The target was a DUF2190 family protein from an archaeon.

Target sequence: MADEHELVVETHLPINFTKATGGAMEQGAILKLTDPMTAIVGSADGDPCAGVVHTEVTAAEASASVSLYRGGIFRATAGVAGVTVGEAIQMDASTSPVNRLVDADVNSEQIVGTCLQTAASGARFLYELMPRSVDLA

Starting minibinder sequence: SENLEKAKKVVKEVLKEMFGEKNPLVKEALDEIDKAKSKDEMKKVIDKFAEKRFPDKEKRKVAQRILRALIDKKSSPENAKKDIKEYLLQ

A model of the two together, with the target as the first chain:
Amino acid sequence: MADEHELVVETHLPINFTKATGGAMEQGAILKLTDPMTAIVGSADGDPCAGVVHTEVTAAEASASVSLYRGGIFRATAGVAGVTVGEAIQMDASTSPVNRLVDADVNSEQIVGTCLQTAASGARFLYELMPRSVDLA
Amino acid sequence: SENLEKAKKVVKEVLKEMFGEKNPLVKEALDEIDKAKSKDEMKKVIDKFAEKRFPDKEKRKVAQRILRALIDKKSSPENAKKDIKEYLLQ
Repeated sequence: MADEHELVVETHLPINFTKATGGAMEQGAILKLTDPMTAIVGSADGDPCAGVVHTEVTAAEASASVSLYRGGIFRATAGVAGVTVGEAIQMDASTSPVNRLVDADVNSEQIVGTCLQTAASGARFLYELMPRSVDLA
Repeated sequence: SENLEKAKKVVKEVLKEMFGEKNPLVKEALDEIDKAKSKDEMKKVIDKFAEKRFPDKEKRKVAQRILRALIDKKSSPENAKKDIKEYLLQ
């Protein structure tokens, strides 16, 4: 699995979410939030973030839940056009599996966190995970 | 302004090199960039270029992201060219 997020500073404990479908979820994958408190693999730019997988769930496991971080300092891979320190960041669906992050679009309402390190596309960078929605002005 | 003129120069060079100086869509974009009076106007030109050059919605979004970041100096010409090759011209 490519581009998994690496925990660097554990500032939060992981919490359990419902797993939307069967199948594997790799440690360090970033997941999309669905209703209710349910996580699924990402599929689109700017998907709402459920969190980053703490413990892998393999295909052989019949687990109905997945443990996710909602906070922490992580290292991830920059997506298309890179990321800029201080900017809000969002999920980038240009690469599969959806694990890369990019600077949030002007119209983005679904934020993964804040970039702590400028990086070009394909490079690793530090960010603070803080999933949130924002109102556009 | 000096900042706007620098952005025009960089964007025009990337368009010419990556999409072809003789391409009618590139020629149109270059002319409109020369007339742009703000970075926002340049972004509208870039969005229009991407809509015409990349009818595929996903590639269109990628092109717009790359070229807008270049206008805003969040990316370099070198990185923009690399991204165009990797994401769009495969």

All structures and changes in binding described here were computed, and none was measured.

The first candidate carried Asn79Thr, in helix 5 of the binder, where the asparagine only grazed the target's Ala120. Predicted binding was much weaker than for the starting design, which remained the reference, the best design so far. The variant could not be placed on the target with confidence. Threonine's branched side chain may have suited the helix poorly, but so light a contact did not explain the loss.

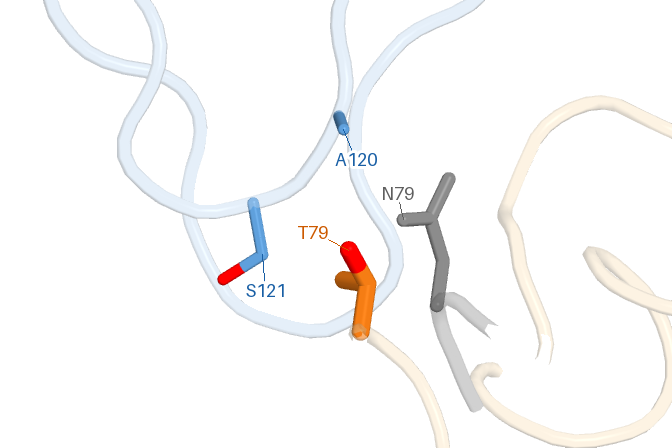
Asn79Thr near the target's Ala120 and Ser121, with the old side chain gray, the new one orange and target residues blue. Throughout, dashed lines are the polar contacts of just the one model drawn; the text counts only contacts that most of the models share.

Arg65Val and Lys74Met were tried together. In helix 4, the binder's Arg65 lay against the target's Val80 and Val102, hydrogen-bonded to the backbone of Asp103 and formed a salt bridge with Asp105. Lys74, in a binder loop, paired with the target's Glu87. The candidate was predicted to bind far more weakly, and no reliable complex emerged. Removing positive charges that faced acidic residues was the likely cause, though the blame could not be divided between the mutations.

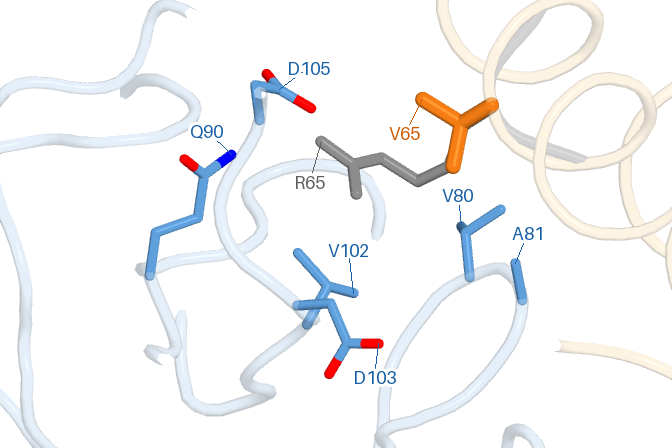
Arg65Val overlaid on the reference pose, with the target's Val80, Val102, Asp103 and Asp105.

Another candidate combined Lys61Asp in helix 4 with Lys82Met in helix 5. The lysines brushed the target's Asp45 and Ser121, respectively. Computed binding became much weaker, and the binder's placement was uncertain. An aspartate at 61 may have been repelled by the target's Asp45, but neither mutation was tested alone.

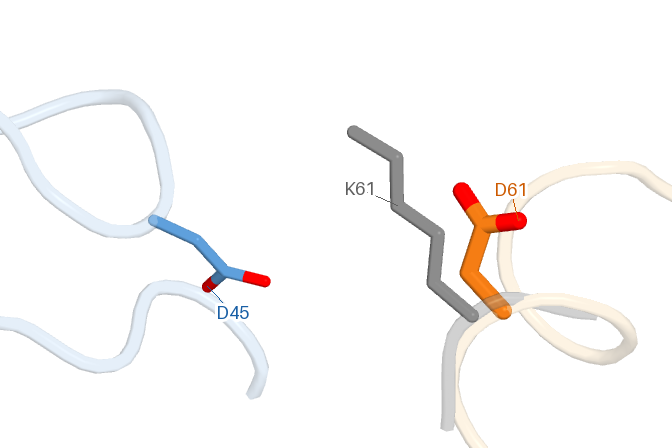
Lys61Asp beside the target's Asp45.

Asn79Glu returned to the binder asparagine at the edge of the target's Ala120. Predicted binding was weaker, with no dependable pose. Since glutamate and threonine differ in both shape and charge, the position may have favored something particular to asparagine that its contacts did not reveal.

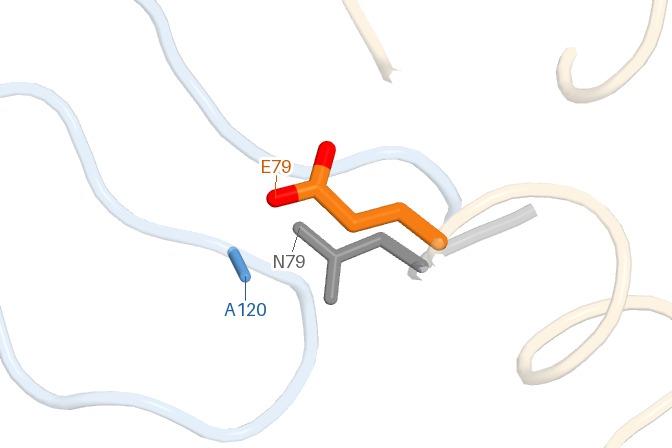
Asn79Glu beside the target's Ala120.

Ala69Glu changed a helix 4 residue that made only glancing contact with the target's Ala81. The result was far weaker predicted binding and an unresolved binding position. There was probably too little room for a long, charged side chain against this nonpolar part of the target's loop.

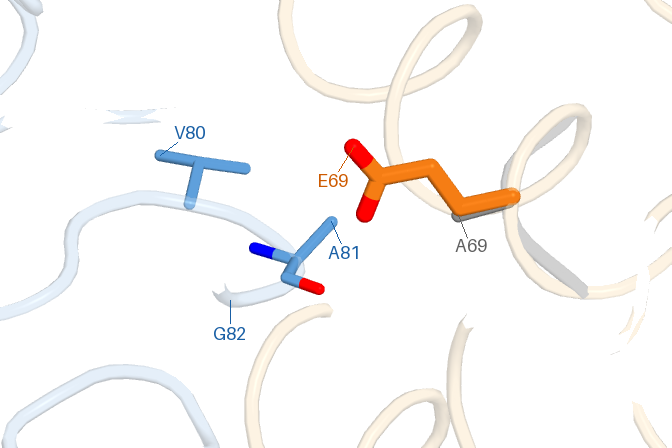
Ala69Glu overlaid on the reference pose, with the target's Val80, Ala81 and Gly82.

Ser75Ile altered a binder loop residue that also lay just within reach of the target's Ala81. Predicted binding was stronger, and this candidate became the reference. The isoleucine packed against Ala81, suggesting that a larger hydrophobic side chain covered the alanine's methyl group better than the small, polar serine had.

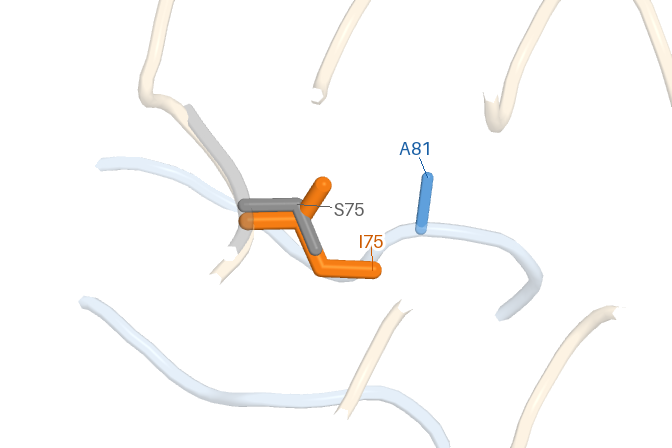
Ser75Ile beside the target's Ala81.

With Ile75 carried forward, Arg65Ala shortened the binder arginine that spanned the target's Val80, Val102, Asp103 and Asp105. Binding was predicted to be much weaker, and the complex could not be modelled reliably. Alanine has neither the long aliphatic stem to lie against the valines nor the charged tip to engage the backbone and carboxylate beyond them, so both roles were probably lost.

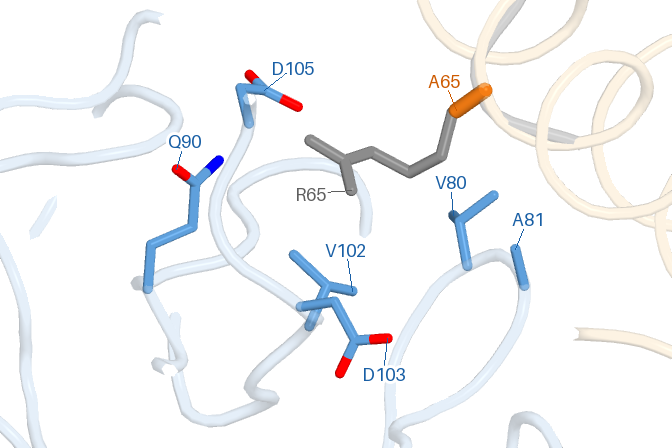
Arg65Ala overlaid on the reference pose, with the target's Val80, Val102, Asp103 and Asp105.

Lys74Gln replaced the binder lysine that formed a salt bridge with the target's Glu87. This gave much weaker computed binding. The glutamine only skimmed the target's Ala81, Thr84 and Glu87, and the salt bridge was gone. A polar but neutral side chain apparently could not stand in for the positive charge.

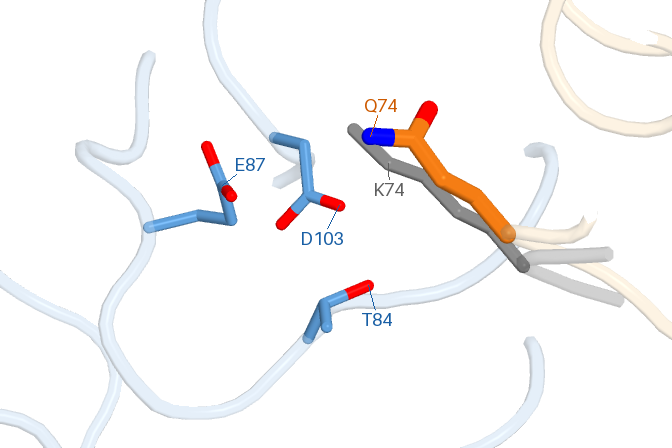
Lys74Gln with the target's Thr84, Glu87 and Asp103.

Asp83Glu lengthened a helix 5 side chain that hydrogen-bonded to the backbone of the target's Ala81. Predicted binding was far weaker than for the reference. Yet the glutamate kept that bond and packed against the target's Ser121, while the binder's Lys74 gained a salt bridge with the target's Asp103. These contacts did not account for the loss, although fitting in the extra methylene may have strained the interface.

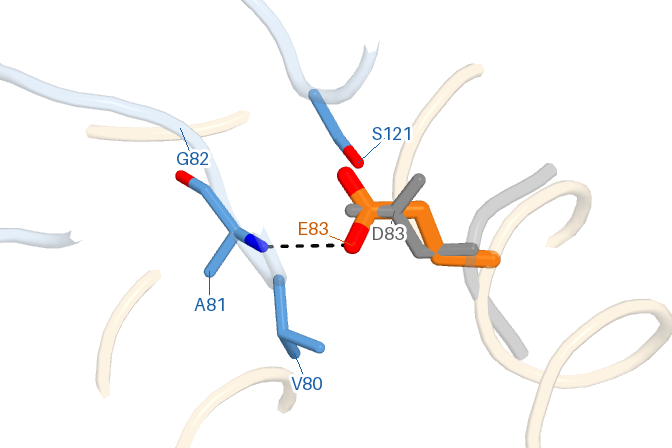
Asp83Glu with the target's Val80, Ala81, Gly82 and Ser121.

The next candidate paired Lys74Asn with Tyr87Ile. The binder's Lys74 bridged to the target's Glu87, while its Tyr87, in helix 5, rested on the target's Val80 and hydrogen-bonded to Arg100 and Ser121. The pair made predicted binding much weaker and left no trustworthy pose. Asparagine lacks the lysine's charge and isoleucine lacks the tyrosine's ring and hydroxyl, so either could have contributed.

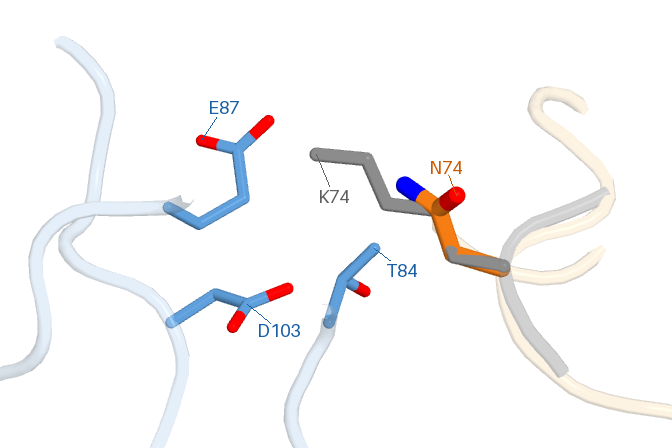
Lys74Asn overlaid on the reference pose, with the target's Thr84, Glu87 and Asp103.

Asp83Asn put an amide in place of the binder carboxylate that bonded to the backbone of the target's Ala81. The candidate was expected to bind far more weakly, and its position on the target was unclear. Asparagine is about the size of aspartate, but is neutral and a poorer hydrogen-bond acceptor. Taken with the glutamate result, this suggested that the site needed both the charge and the short reach.

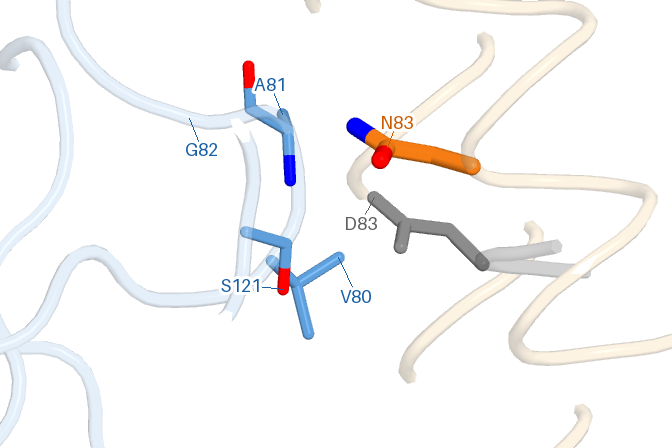
Asp83Asn with the target's Val80, Ala81, Gly82 and Ser121.

Ile66Leu was combined with Lys74Tyr. The binder's Ile66 packed from helix 4 onto the target's Val80, and Lys74 paired with the target's Glu87. Much weaker binding was predicted, without a convincing complex. As with the other replacements at 74, losing the positive charge was a plausible cause. Leucine might also have fitted Val80 differently, but its effect was not isolated.

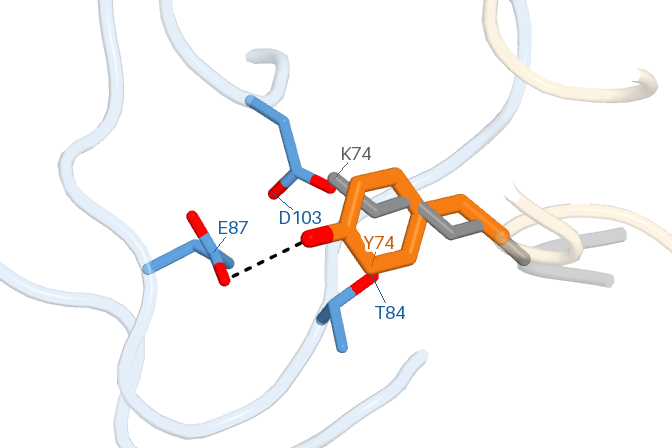
Lys74Tyr with the target's Thr84, Glu87 and Asp103.

Asp83Arg and Tyr87Gln changed neighboring turns of the binder's helix 5. The aspartate bonded to the backbone of the target's Ala81, and the tyrosine contacted the target's Val80, Arg100 and Ser121. In the prediction, binding was far weaker and no pose was well supported. Arginine's side chain is a poor partner for a backbone NH, and glutamine offers no aromatic face to Val80. Either change might have been enough.

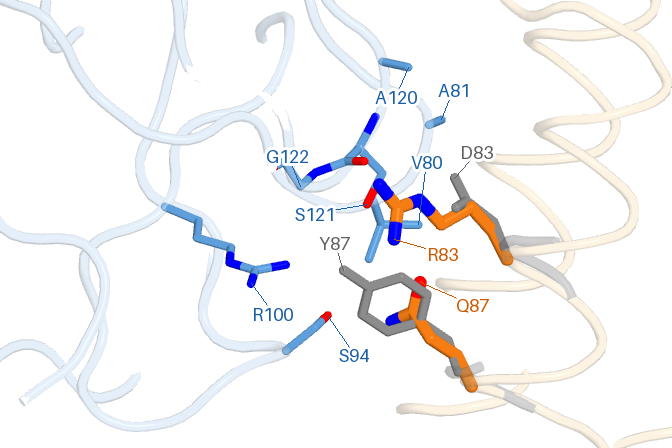
Asp83Arg and Tyr87Gln overlaid on the reference pose, with the target's Val80, Ala81, Ser94, Arg100 and Ser121.

Arg65Trp placed an aromatic residue where the binder's arginine crossed the target's Val80 and Val102 to reach Asp103 and Asp105. Predicted binding was much weaker, and the variant could not be confidently positioned. Tryptophan offers ample nonpolar surface but cannot form a salt bridge. Alongside the alanine and valine candidates, this implied that hydrophobic side chains of any size were poor substitutes for a flexible, charged one.

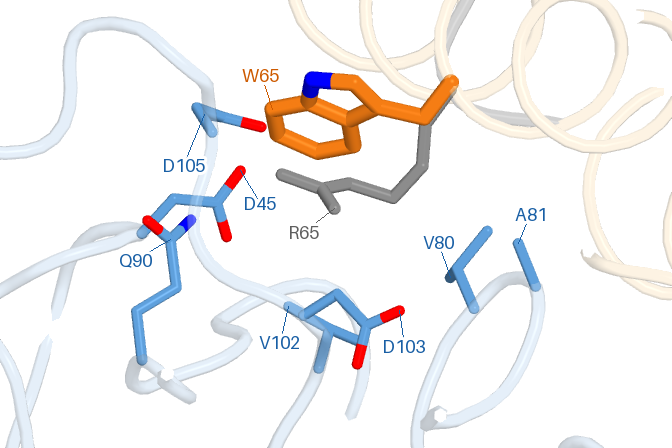
Arg65Trp overlaid on the reference pose, with the target's Val80, Val102, Asp103 and Asp105.

Val62Asn changed a helix 4 residue that sat against the target's Val80. The candidate had stronger predicted binding and took over as the reference. The asparagine still packed on Val80 and also hydrogen-bonded to the target's Ser94. The position apparently lay where nonpolar and polar surfaces met, so a compact amide could use both.

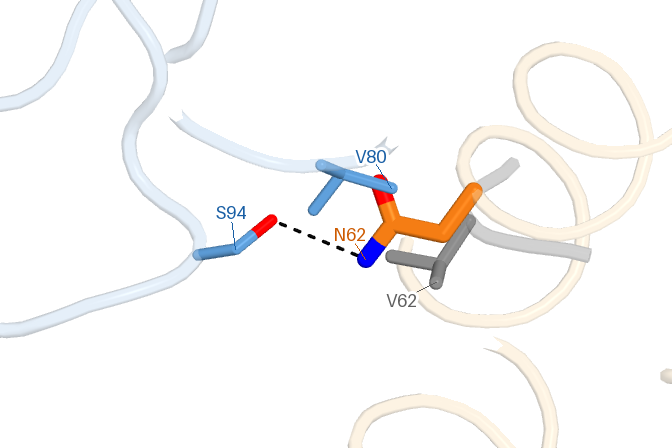
Val62Asn with the target's Val80 and Ser94.

Glu58Gln in helix 4 and Lys73Asn in a loop were added to the binder carrying Asn62 and Ile75. Neither original residue had a lasting contact with the target. Computed binding was stronger, making this the new reference. Gln58 hydrogen-bonded to the target's Asp45 and Ser94, while Asn73 made no persistent contact. Exchanging a negative charge near Asp45 for a hydrogen-bond donor was a plausible explanation, but the mutations were only tested together, so neither could be credited alone.

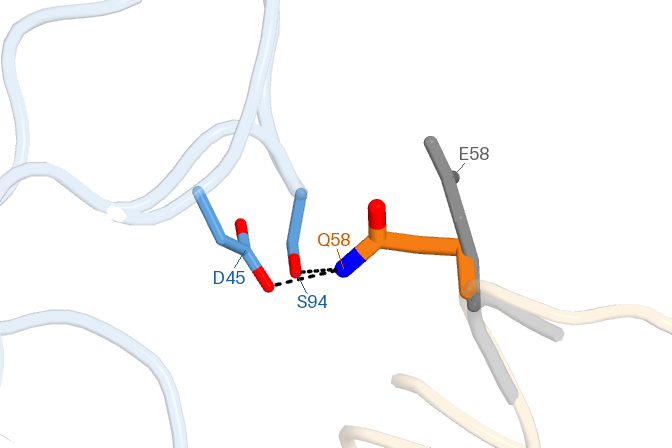
Glu58Gln with the target's Asp45 and Ser94.

Lys9Arg changed a helix 1 residue of the binder that had no regular contact with the target. Predicted binding was essentially unchanged, and the reference was kept. The arginine did not engage the target either, so this exchange of like charges probably left the interface alone.

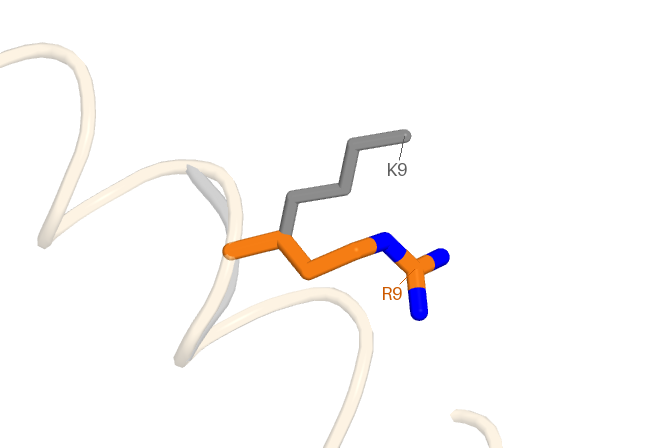
Lys9Arg, with no target residue close enough to be drawn.

The best design overall carried Glu58Gln, Val62Asn, Lys73Asn and Ser75Ile. Its interface was modelled with confidence, and its predicted binding was much stronger than that of the starting design.

Final sequence: SENLEKAKKVVKEVLKEMFGEKNPLVKEALDEIDKAKSKDEMKKVIDKFAEKRFPDKQKRKNAQRILRALIDNKISPENAKKDIKEYLLQ

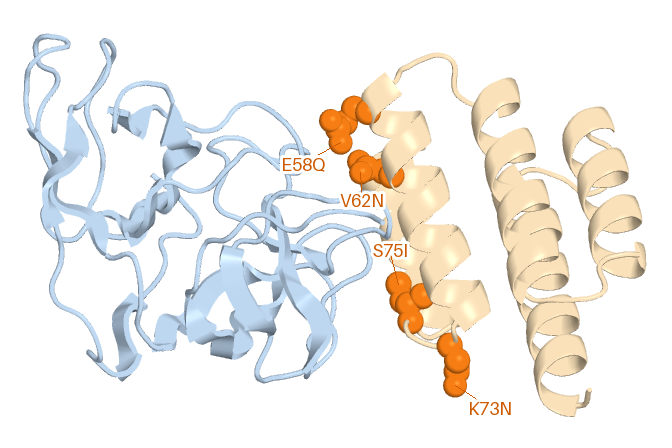
The final complex, with the target pale blue, the binder pale orange and side chains that differ from the start as orange spheres.

The predictions favored a binder that enclosed the target's Val80 and Ala81 and secured that packing with charged and polar contacts. Arginine at binder position 65 reached across the target's valines to Asp103 and Asp105, lysine at 74 paired with the target's Glu87, and a short aspartate at 83 met the Ala81 backbone. The binder's Ile66 and Tyr87 covered the target's Val80, with the tyrosine also bonding to Arg100 and Ser121, though neither was mutated alone. Hydrophobic bulk suited binder position 75 beside the target's Ala81, and a neutral amide suited 62 near its Ser94. Glutamine at 58 also appeared to fit, beside the target's Asp45.

The predictions argued against removing the binder's positive charge at 65 or 74, lengthening or neutralizing Asp83, putting glutamate at 69, and replacing Asn79 with threonine or glutamate. Less directly, they also discouraged acidic side chains facing the target's Asp45.